# Fitting a nanobody to Pxo1-15

A surface that mixes charged and nonpolar groups poses a chemical problem: a binder must cover the nonpolar parts without leaving buried polar groups unpartnered. The site on Pxo1-15 is such a surface, with isoleucines among basic, acidic and neutral polar residues.

Target sequence: MWKTMKEKAAASPSKNSGDNIISQRSGGSATVREVFSVPKGGGHVKLCLKNHSDHPVKVSLTHIDSNKLYIESLVIAPHDTVTWNSNDQGFSDGLRSGDYILHWRGGDYKVDGETWGVAGSKPETSK

Starting nanobody: QVQLVESGGGLVQPGRSLRLSCAASGYTDGGGYFAWYRQAPGKQRELVASISESGTPKYADSVKGRFTISRDNGKNTVYLQMNSLKPEDTAVYYCNVVGSKYWGQGTQVTVSS

Co-folded model of the target and the binder:
């Protein structure tokens, strides 16, 4: 999964055609907010979310322009990886374009998370 | 639980100004992105402006250059200065913390010639 996601990201040919690669390392605080963009026509999203910490973490995903919550609460066990894709969640037409907040909450402990993802124009992008 | 109280709306003539205020309480995450949204009758709620934790604003194209979003440093109070108001700006204006599913009652802005 993780290696496959990195391989697909490395092979992505164009940023201007509606595809976007998401690669973030998130930490340093018990609450971390990261922003990424979904381009117009690039709403087929797949995220691989890895928790590098020794403690569970909660993740949410919100579209800023609409305040729509696409991930309400996703718990990631210590040292675990979770895959989220928009098609499996019923967003077959893709997510709306614009900026999104990926919000990591570690409770009493610092977040140590990593995100690999893609936002693309084709449903295969989120596989 | 987050509570949001909007104020400062009213009835004004085109070309006039209004300043909206938003007080957020019950918000315990520290910081956060705040935004103003508006909803005209029969239309979906739409973004007007947002402001990041560090104070960086973003505006909808329809209000760029006329509206200014701001926030108090370290406080949960957000403002929207609305200049050169047009009839198309008529709506109920809502503020929110991005990610919150709870909404206040909003404040009515009516721009009528």
């Amino acid at each position: 999964m993780w290696k496959t996601m990195k391989e697909k990201a490395a092979a992505s040919p164009s940023k201007n055609s509606g595809d976007n690669i998401i690669s973030q390392r998130s930490g340093g605080s018990a609450t971390v907010r990261e922003v990424f963009s979904v381009p117009k026509g690039g709403g087929h999203v797949k995220l691989c979310l890895k928790n590098h910490s020794d403690h569970p973490v909660k993740v949410s995903l919100t579209h800023i322009d609409s305040n729509k919550l696409y991930i309400e609460s996703l718990v990631i066990a210590p040292h675990d990886t979770v895959t989220w894709n928009s098609n499996d969640q019923g967003f077959s037409d893709g997510l709306r374009s614009g900026d999104y907040i990926l919000h990591w909450r570690g409770g009493d402990y610092k977040v140590d998370g990593e995100t690999w993802g893609v936002a693309g124009s084709k449903p295969e992008t989120s596989k | 639980q987050v509570q949001l109280v909007e104020s400062g709306g009213g009835l004004v003539q085109p070309g006039r100004s209004l300043r909206l205020s938003c007080a957020a309480s019950g918000y315990t995450d520290g910081g956060g992105y705040f935004a103003w949204y508006r909803q005209a009758p029969g239309k979906q709620r739409e973004l007007v402006a947002s402001i990041s934790e560090s104070g960086t604003p973003k505006y909808a194209d329809s209000v760029k250059g006329r509206f200014t979003i701001s926030r108090d440093n370290g406080k949960n109070t957000v403002y929207l200065q609305m200049n050169s108001l047009k009839p198309e700006d008529t709506a109920v204006y809502y503020c929110n913390v991005v990610g919150s599913k709870y909404w206040g009652q909003g404040t009515q802005v009516t721009v009528s010639s």

All structures and outcomes here are computed predictions of the binding interface, not measurements. Numbering is sequential along each chain and follows no antibody scheme.

At the start, the binder's CDR1 and CDR2 loops converge on target Arg33. Binder Tyr33 and Val98 cover target Ile64 and Ile101, the CDR3 backbone hydrogen-bonds to target Asn67, and the framework lies along target residues 64 to 67. Each candidate is made from, and compared with, the best design so far, called the reference.

## G30D

Binder Gly30, in CDR1, hydrogen-bonds to target Arg33 through its backbone. Versus the starting reference, G30D is predicted to bind better. Asp30 forms a salt bridge with that arginine and rests against target Thr31, while binder Tyr33 loses contact with target Val35. Charge pairing probably explains the gain, and the change is kept.

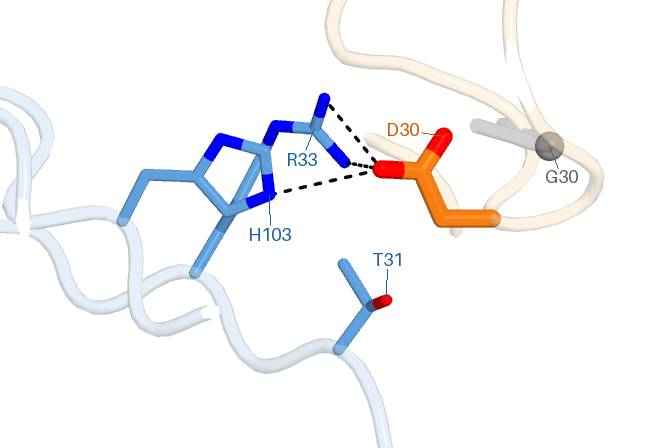
G30D beside target Thr31, Arg33 and His103, with the old residue gray, the new one orange and target residues blue. Only one of the repeated predictions is pictured each time, with dashes for its possible hydrogen bonds; a bond that most other predictions lack is treated as absent in the text.

## Y33E

Binder Tyr33, also in CDR1, lies against target Ile64 and Ile101. The prediction for Y33E is a large loss of binding. No reliable pose emerges, plausibly because burying a carboxylate against two isoleucines is costly.

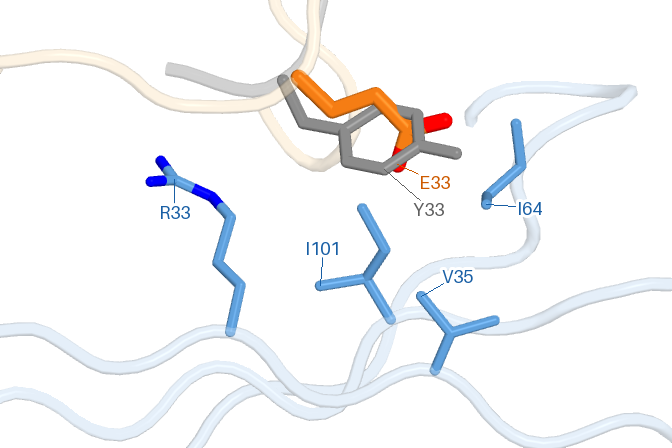
Y33E overlaid on the earlier pose, with target Arg33, Val35, Ile64 and Ile101.

## G31N and S54Y

Neither binder Gly31 in CDR1 nor Ser54 in CDR2 touches the target consistently. Together, G31N and S54Y are expected to strengthen the complex. Asn31 makes a backbone hydrogen bond to target Arg33, binder Glu53 loses its salt bridge to that arginine, and Tyr54 finds no lasting partner. The new bond may help, but neither change is tested alone. Both are carried forward.

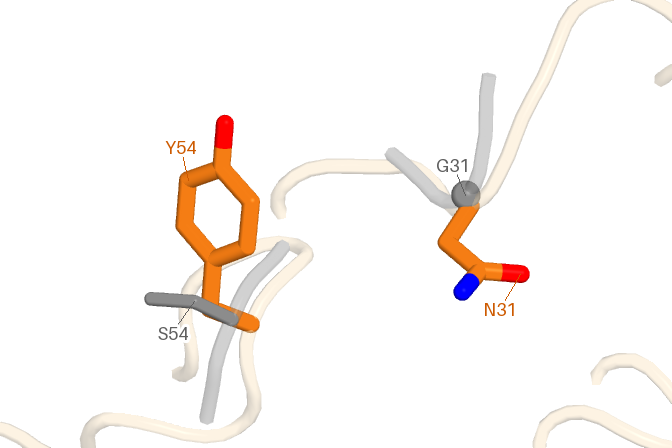
G31N and S54Y, with no target residue close enough to draw.

## E53W and G99T

Binder Glu53 now leans on target Arg33, while the backbone of binder Gly99, in CDR3, bonds to target Asn67. The computed effect of E53W with G99T on binding is strongly negative. The candidate cannot be placed with confidence, and added bulk at either position could be responsible.

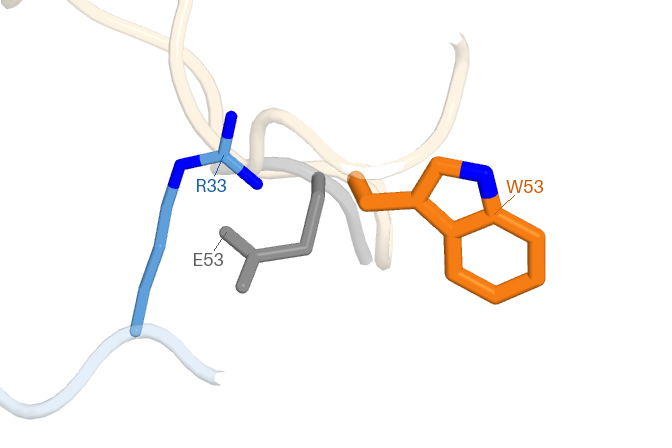
E53W overlaid on the earlier pose, beside target Arg33.

## Y33F

In the current reference, binder Tyr33 touches target Arg33, Ile64 and Ile101. The Y33F candidate is predicted to associate about as readily as the reference. Phe33 keeps both isoleucine contacts but leaves the arginine, suggesting that the hydroxyl contributes little here. Tyrosine stays.

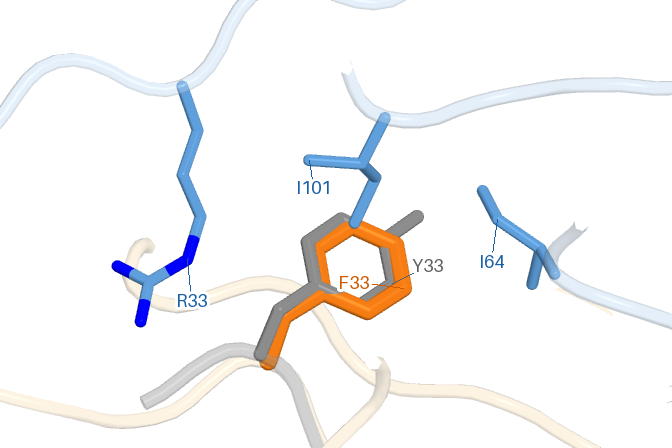
Y33F with target Arg33, Ile64 and Ile101.

## D30G and G32K

Binder Asp30 hydrogen-bonds to target Thr31 and pairs with target Arg33, which binder Gly32 only grazes. With D30G and G32K, modelled binding is far worse than the reference's. No dependable pose results. Removing an acid and adding a base near an arginine could turn attraction into repulsion.

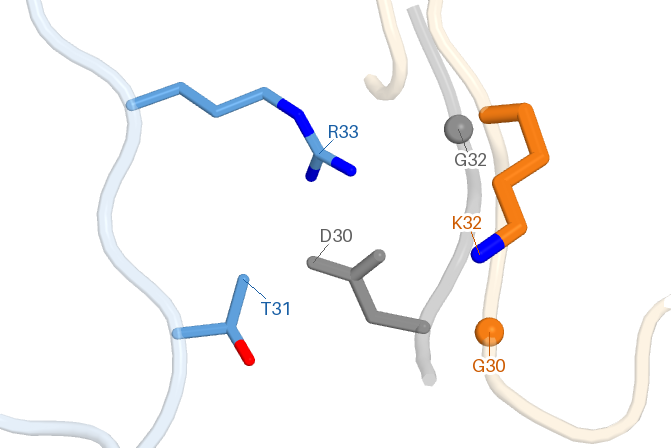
D30G and G32K near target Thr31 and Arg33.

## K58T and K101R

Binder Lys58 in CDR2 and Lys101 in CDR3 form salt bridges with target Asp99 and Glu72, respectively. For K58T with K101R, the prediction is a large loss of binding. The pose is uncertain. Threonine removes a charge whereas arginine preserves one, making K58T the likelier cause, though this pair cannot establish that.

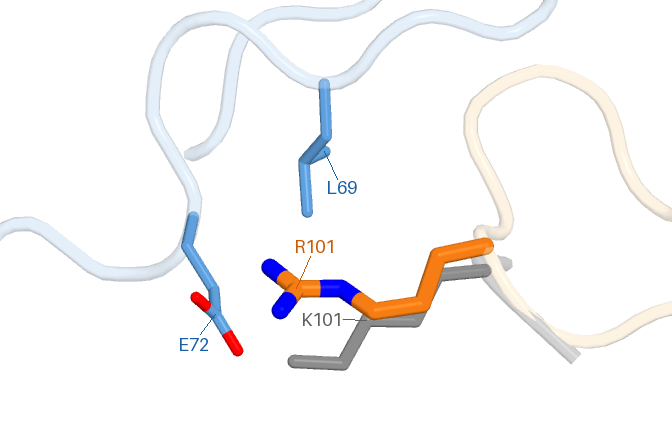
K101R overlaid on the earlier pose, with target Leu69 and Glu72.

## G32Y and Y33V

Binder Gly32 brushes target Arg33, and binder Tyr33 covers target Arg33, Ile64 and Ile101. G32Y with Y33V is expected to weaken the complex greatly. No convincing arrangement appears. Valine may be too short to replace the ring, or tyrosine may distort the loop where glycine sat.

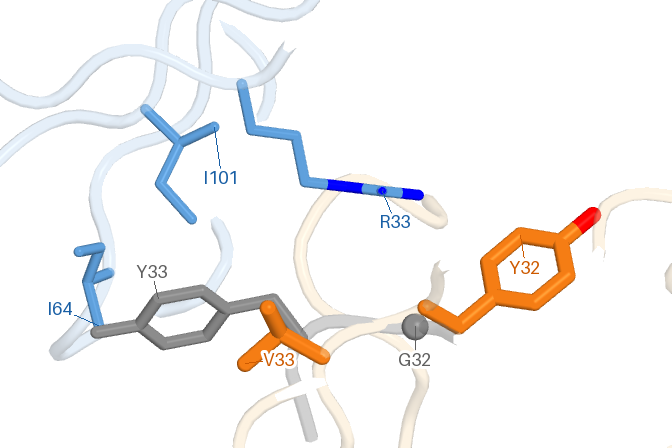
G32Y and Y33V with target Arg33, Ile64 and Ile101.

## N31P

Binder Asn31 bonds to target Arg33 through its backbone. The predicted effect of N31P on binding is roughly neutral. Pro31 makes no persistent contact, and binder Tyr27 also loses its hydrogen bond to the arginine. The contacts do not explain why this costs so little. Asn31 remains.

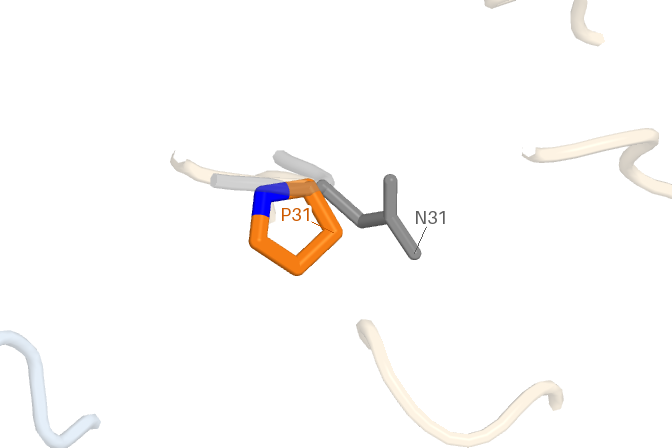
N31P, with no target residue near enough to show.

## D30G and Y33H

Binder Asp30 engages target Thr31 and Arg33, while binder Tyr33 spans that arginine and both isoleucines. The candidate with D30G and Y33H is predicted to associate about as readily as the reference. Gly30 has no steady partner and His33 touches only target Ile101. However, binder Asp29 gains a backbone hydrogen bond to target Arg33 and contacts with target His103 and Arg105, which may compensate. Neither change is kept.

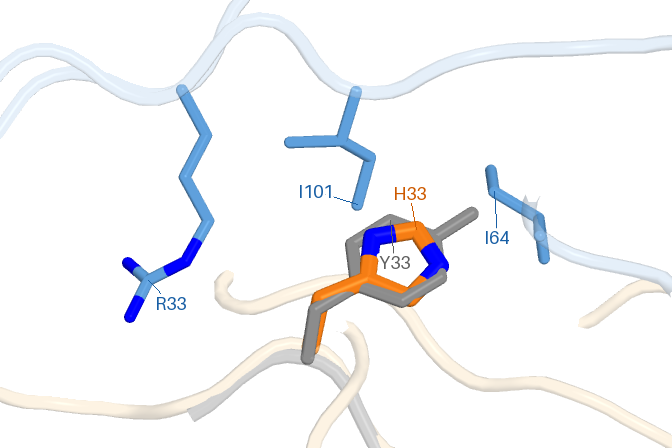
Y33H with target Arg33, Ile64 and Ile101.

## Y33T

Y33T puts a small polar residue where the binder's ring meets target Arg33, Ile64 and Ile101. Versus the reference, it is predicted to bind far worse. Thr33 scarcely reaches target Ile101, although binder Glu53 regains its salt bridge to the arginine. That ion pair apparently cannot replace the ring's broad cover.

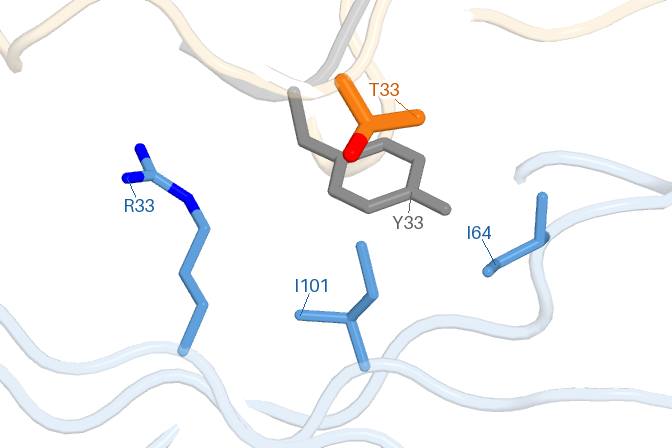
Y33T beside target Arg33, Ile64 and Ile101.

## K58H and N96Y

Binder Lys58 pairs with target Asp99, and binder Asn96, in CDR3, lightly touches target Asn67. The computed result for K58H with N96Y is a large loss of binding. No trustworthy pose is found. Histidine, shorter and mostly uncharged, probably cannot sustain the salt bridge, but the bulky tyrosine could also interfere.

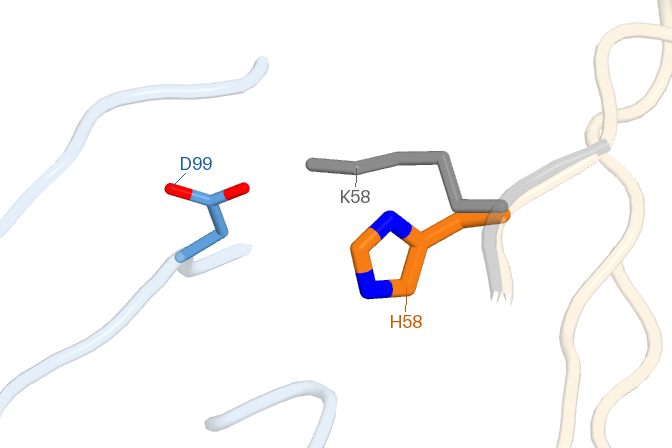
K58H overlaid on the earlier pose, beside target Asp99.

## V97A

Binder Val97, in CDR3, makes only glancing contact with target Asn67. V97A is expected to weaken the complex greatly. Ala97 keeps that faint contact, yet binder Tyr27 and Asn31 lose their hydrogen bonds to target Arg33. The valine may therefore support CDR1 from within the nanobody.

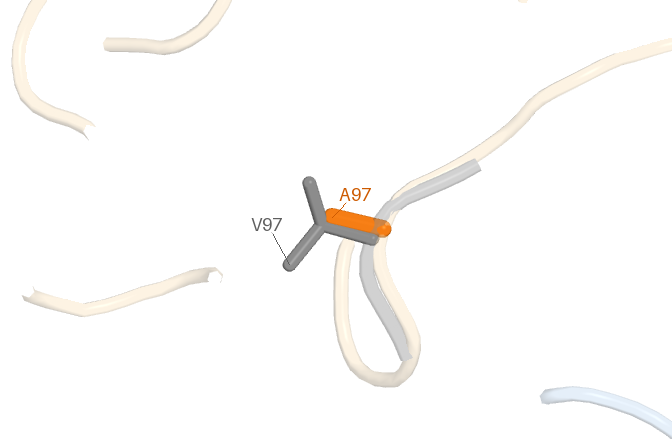
V97A, with no target residue within drawing range.

## G99L

Binder Gly99 makes a backbone hydrogen bond to target Asn67. The modelled effect of G99L on binding is strongly negative. The candidate has no reliable pose, perhaps because so close a backbone approach leaves no room for leucine.

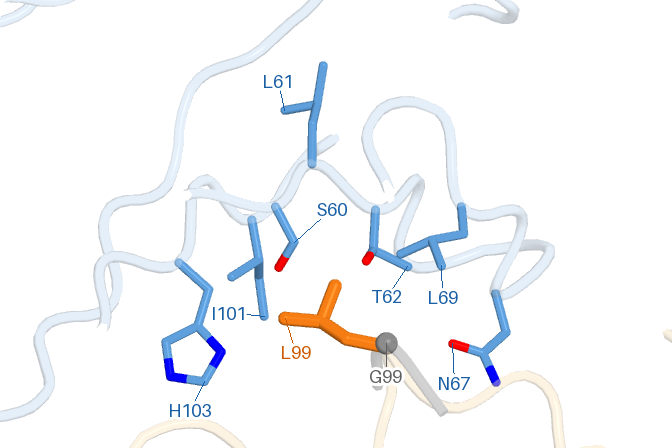
G99L overlaid on the earlier pose, among target residues including Thr62, Asn67, Leu69 and Ile101.

## K101R

Binder Lys101 forms a salt bridge with target Glu72. With K101R alone, the candidate is predicted to associate about as readily as the reference. Arg101 preserves the bridge, so either cation seems adequate, which further implicates K58T in the earlier pair. Lysine stays.

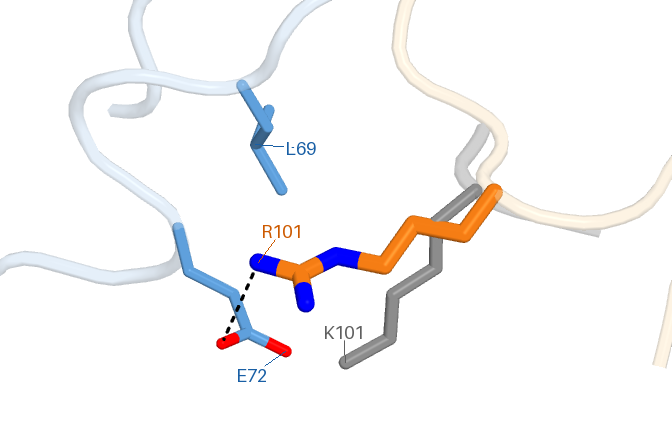
K101R with target Leu69 and Glu72.

## G99P

G99P replaces the binder glycine whose backbone bonds to target Asn67. Predicted binding is far worse than for the reference. The pose is again unresolved. Proline lacks an amide hydrogen and restricts the backbone, but since leucine also fares badly, the shared problem is probably losing glycine's small size or flexibility.

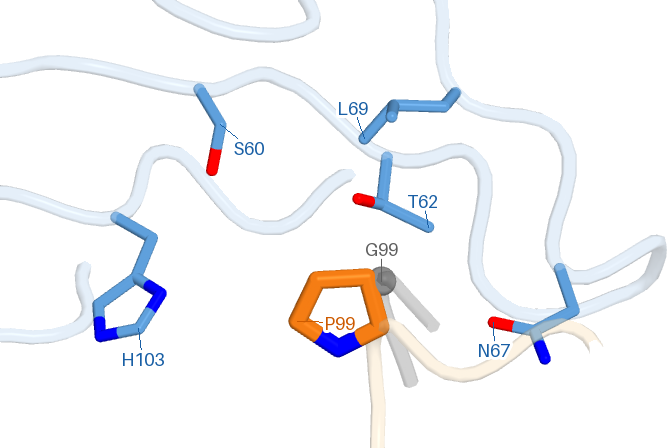
G99P with target Ser60, Thr62, Asn67, Leu69 and His103.

## S100N

Binder Ser100, in CDR3, also hydrogen-bonds to target Asn67 through its backbone. The prediction for S100N is a gain in binding. Asn100 makes the same bond, so the contacts offer no explanation, though an effect on loop shape is possible. This candidate becomes the reference.

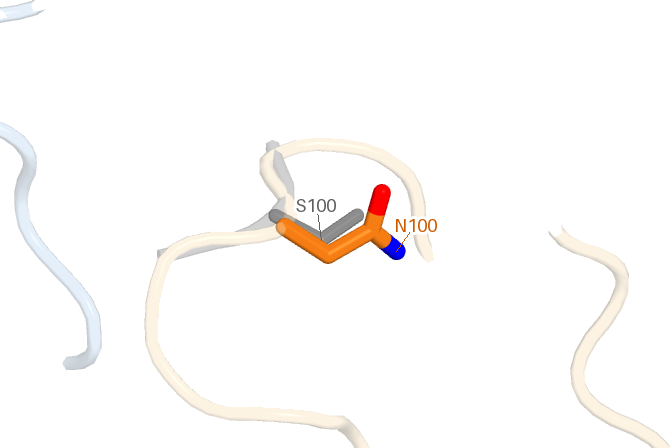
S100N, with no target residue close enough to draw.

## V98L

Binder Val98, in CDR3, nestles against target Thr62, Ile64 and Ile101. V98L is expected to weaken the complex greatly. Leu98 keeps the isoleucines but loses Thr62, while binder Tyr27, Tyr33 and Tyr37 lose contacts with target Arg33, Ile64 and Ser66, respectively. The longer side chain probably pushes the surfaces out of register.

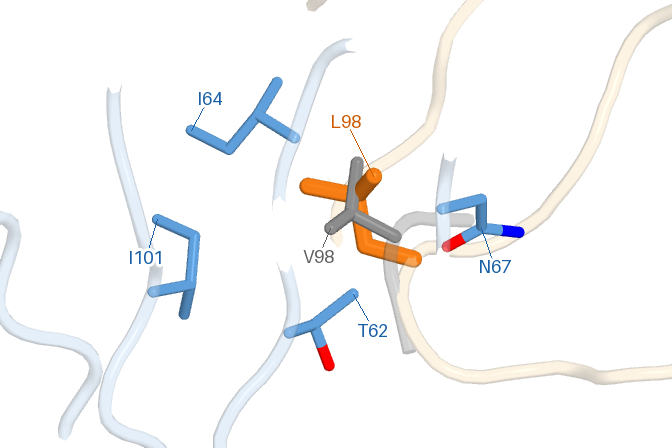
V98L with target Thr62, Ile64, Asn67 and Ile101.

## Y33F and N100G

Binder Tyr33 covers target Arg33, Ile64 and Ile101, and the backbone of binder Asn100 bonds to target Asn67. The predicted effect of Y33F with N100G on binding is strongly negative. These contacts all persist, and binder Asp30 and Lys101 gain packing against target Thr31 and Leu69, respectively, so contacts do not explain the loss. Y33F was neutral earlier, which casts suspicion on glycine loosening CDR3, but N100G is not tested alone.

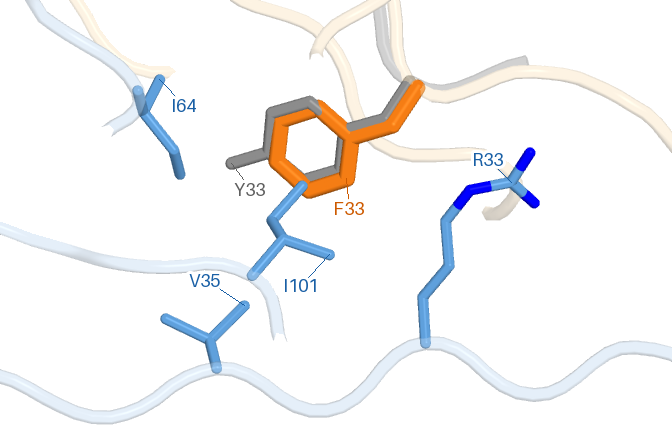
Y33F with target Arg33, Val35, Ile64 and Ile101.

## What the predictions favor

The best design carries G30D, G31N, S54Y and S100N. It is predicted to bind far better than the start, and its interface is modelled with confidence.

Final sequence: QVQLVESGGGLVQPGRSLRLSCAASGYTDDNGYFAWYRQAPGKQRELVASISEYGTPKYADSVKGRFTISRDNGKNTVYLQMNSLKPEDTAVYYCNVVGNKYWGQGTQVTVSS

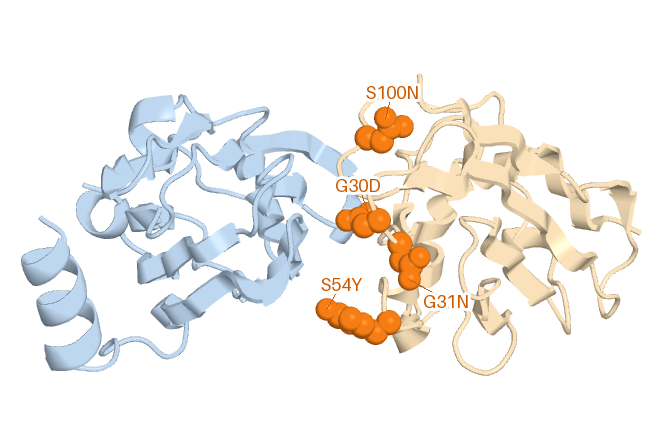
The final complex, with the target pale blue, the binder pale orange and side chains that differ from the start as orange spheres.

Over target Ile64 and Ile101, the predictions favor an aromatic ring at binder position 33 and a compact valine at 98. Around this core they favor complementary charges: binder Asp30 for target Arg33, lysine or arginine at binder 101 for target Glu72, and probably binder Lys58 for target Asp99.

Near target Asn67, backbone fit seems to matter most, with glycine favored at binder 99 and asparagine at 100. The binder's framework residues Tyr37, Leu47 and Trp103 complete the interface, although no candidate tests them.

In the binder, the predictions argue against small or acidic residues at 33, extra length at 98, replacing Gly99, and trimming Val97, which appears to matter despite hardly touching the target.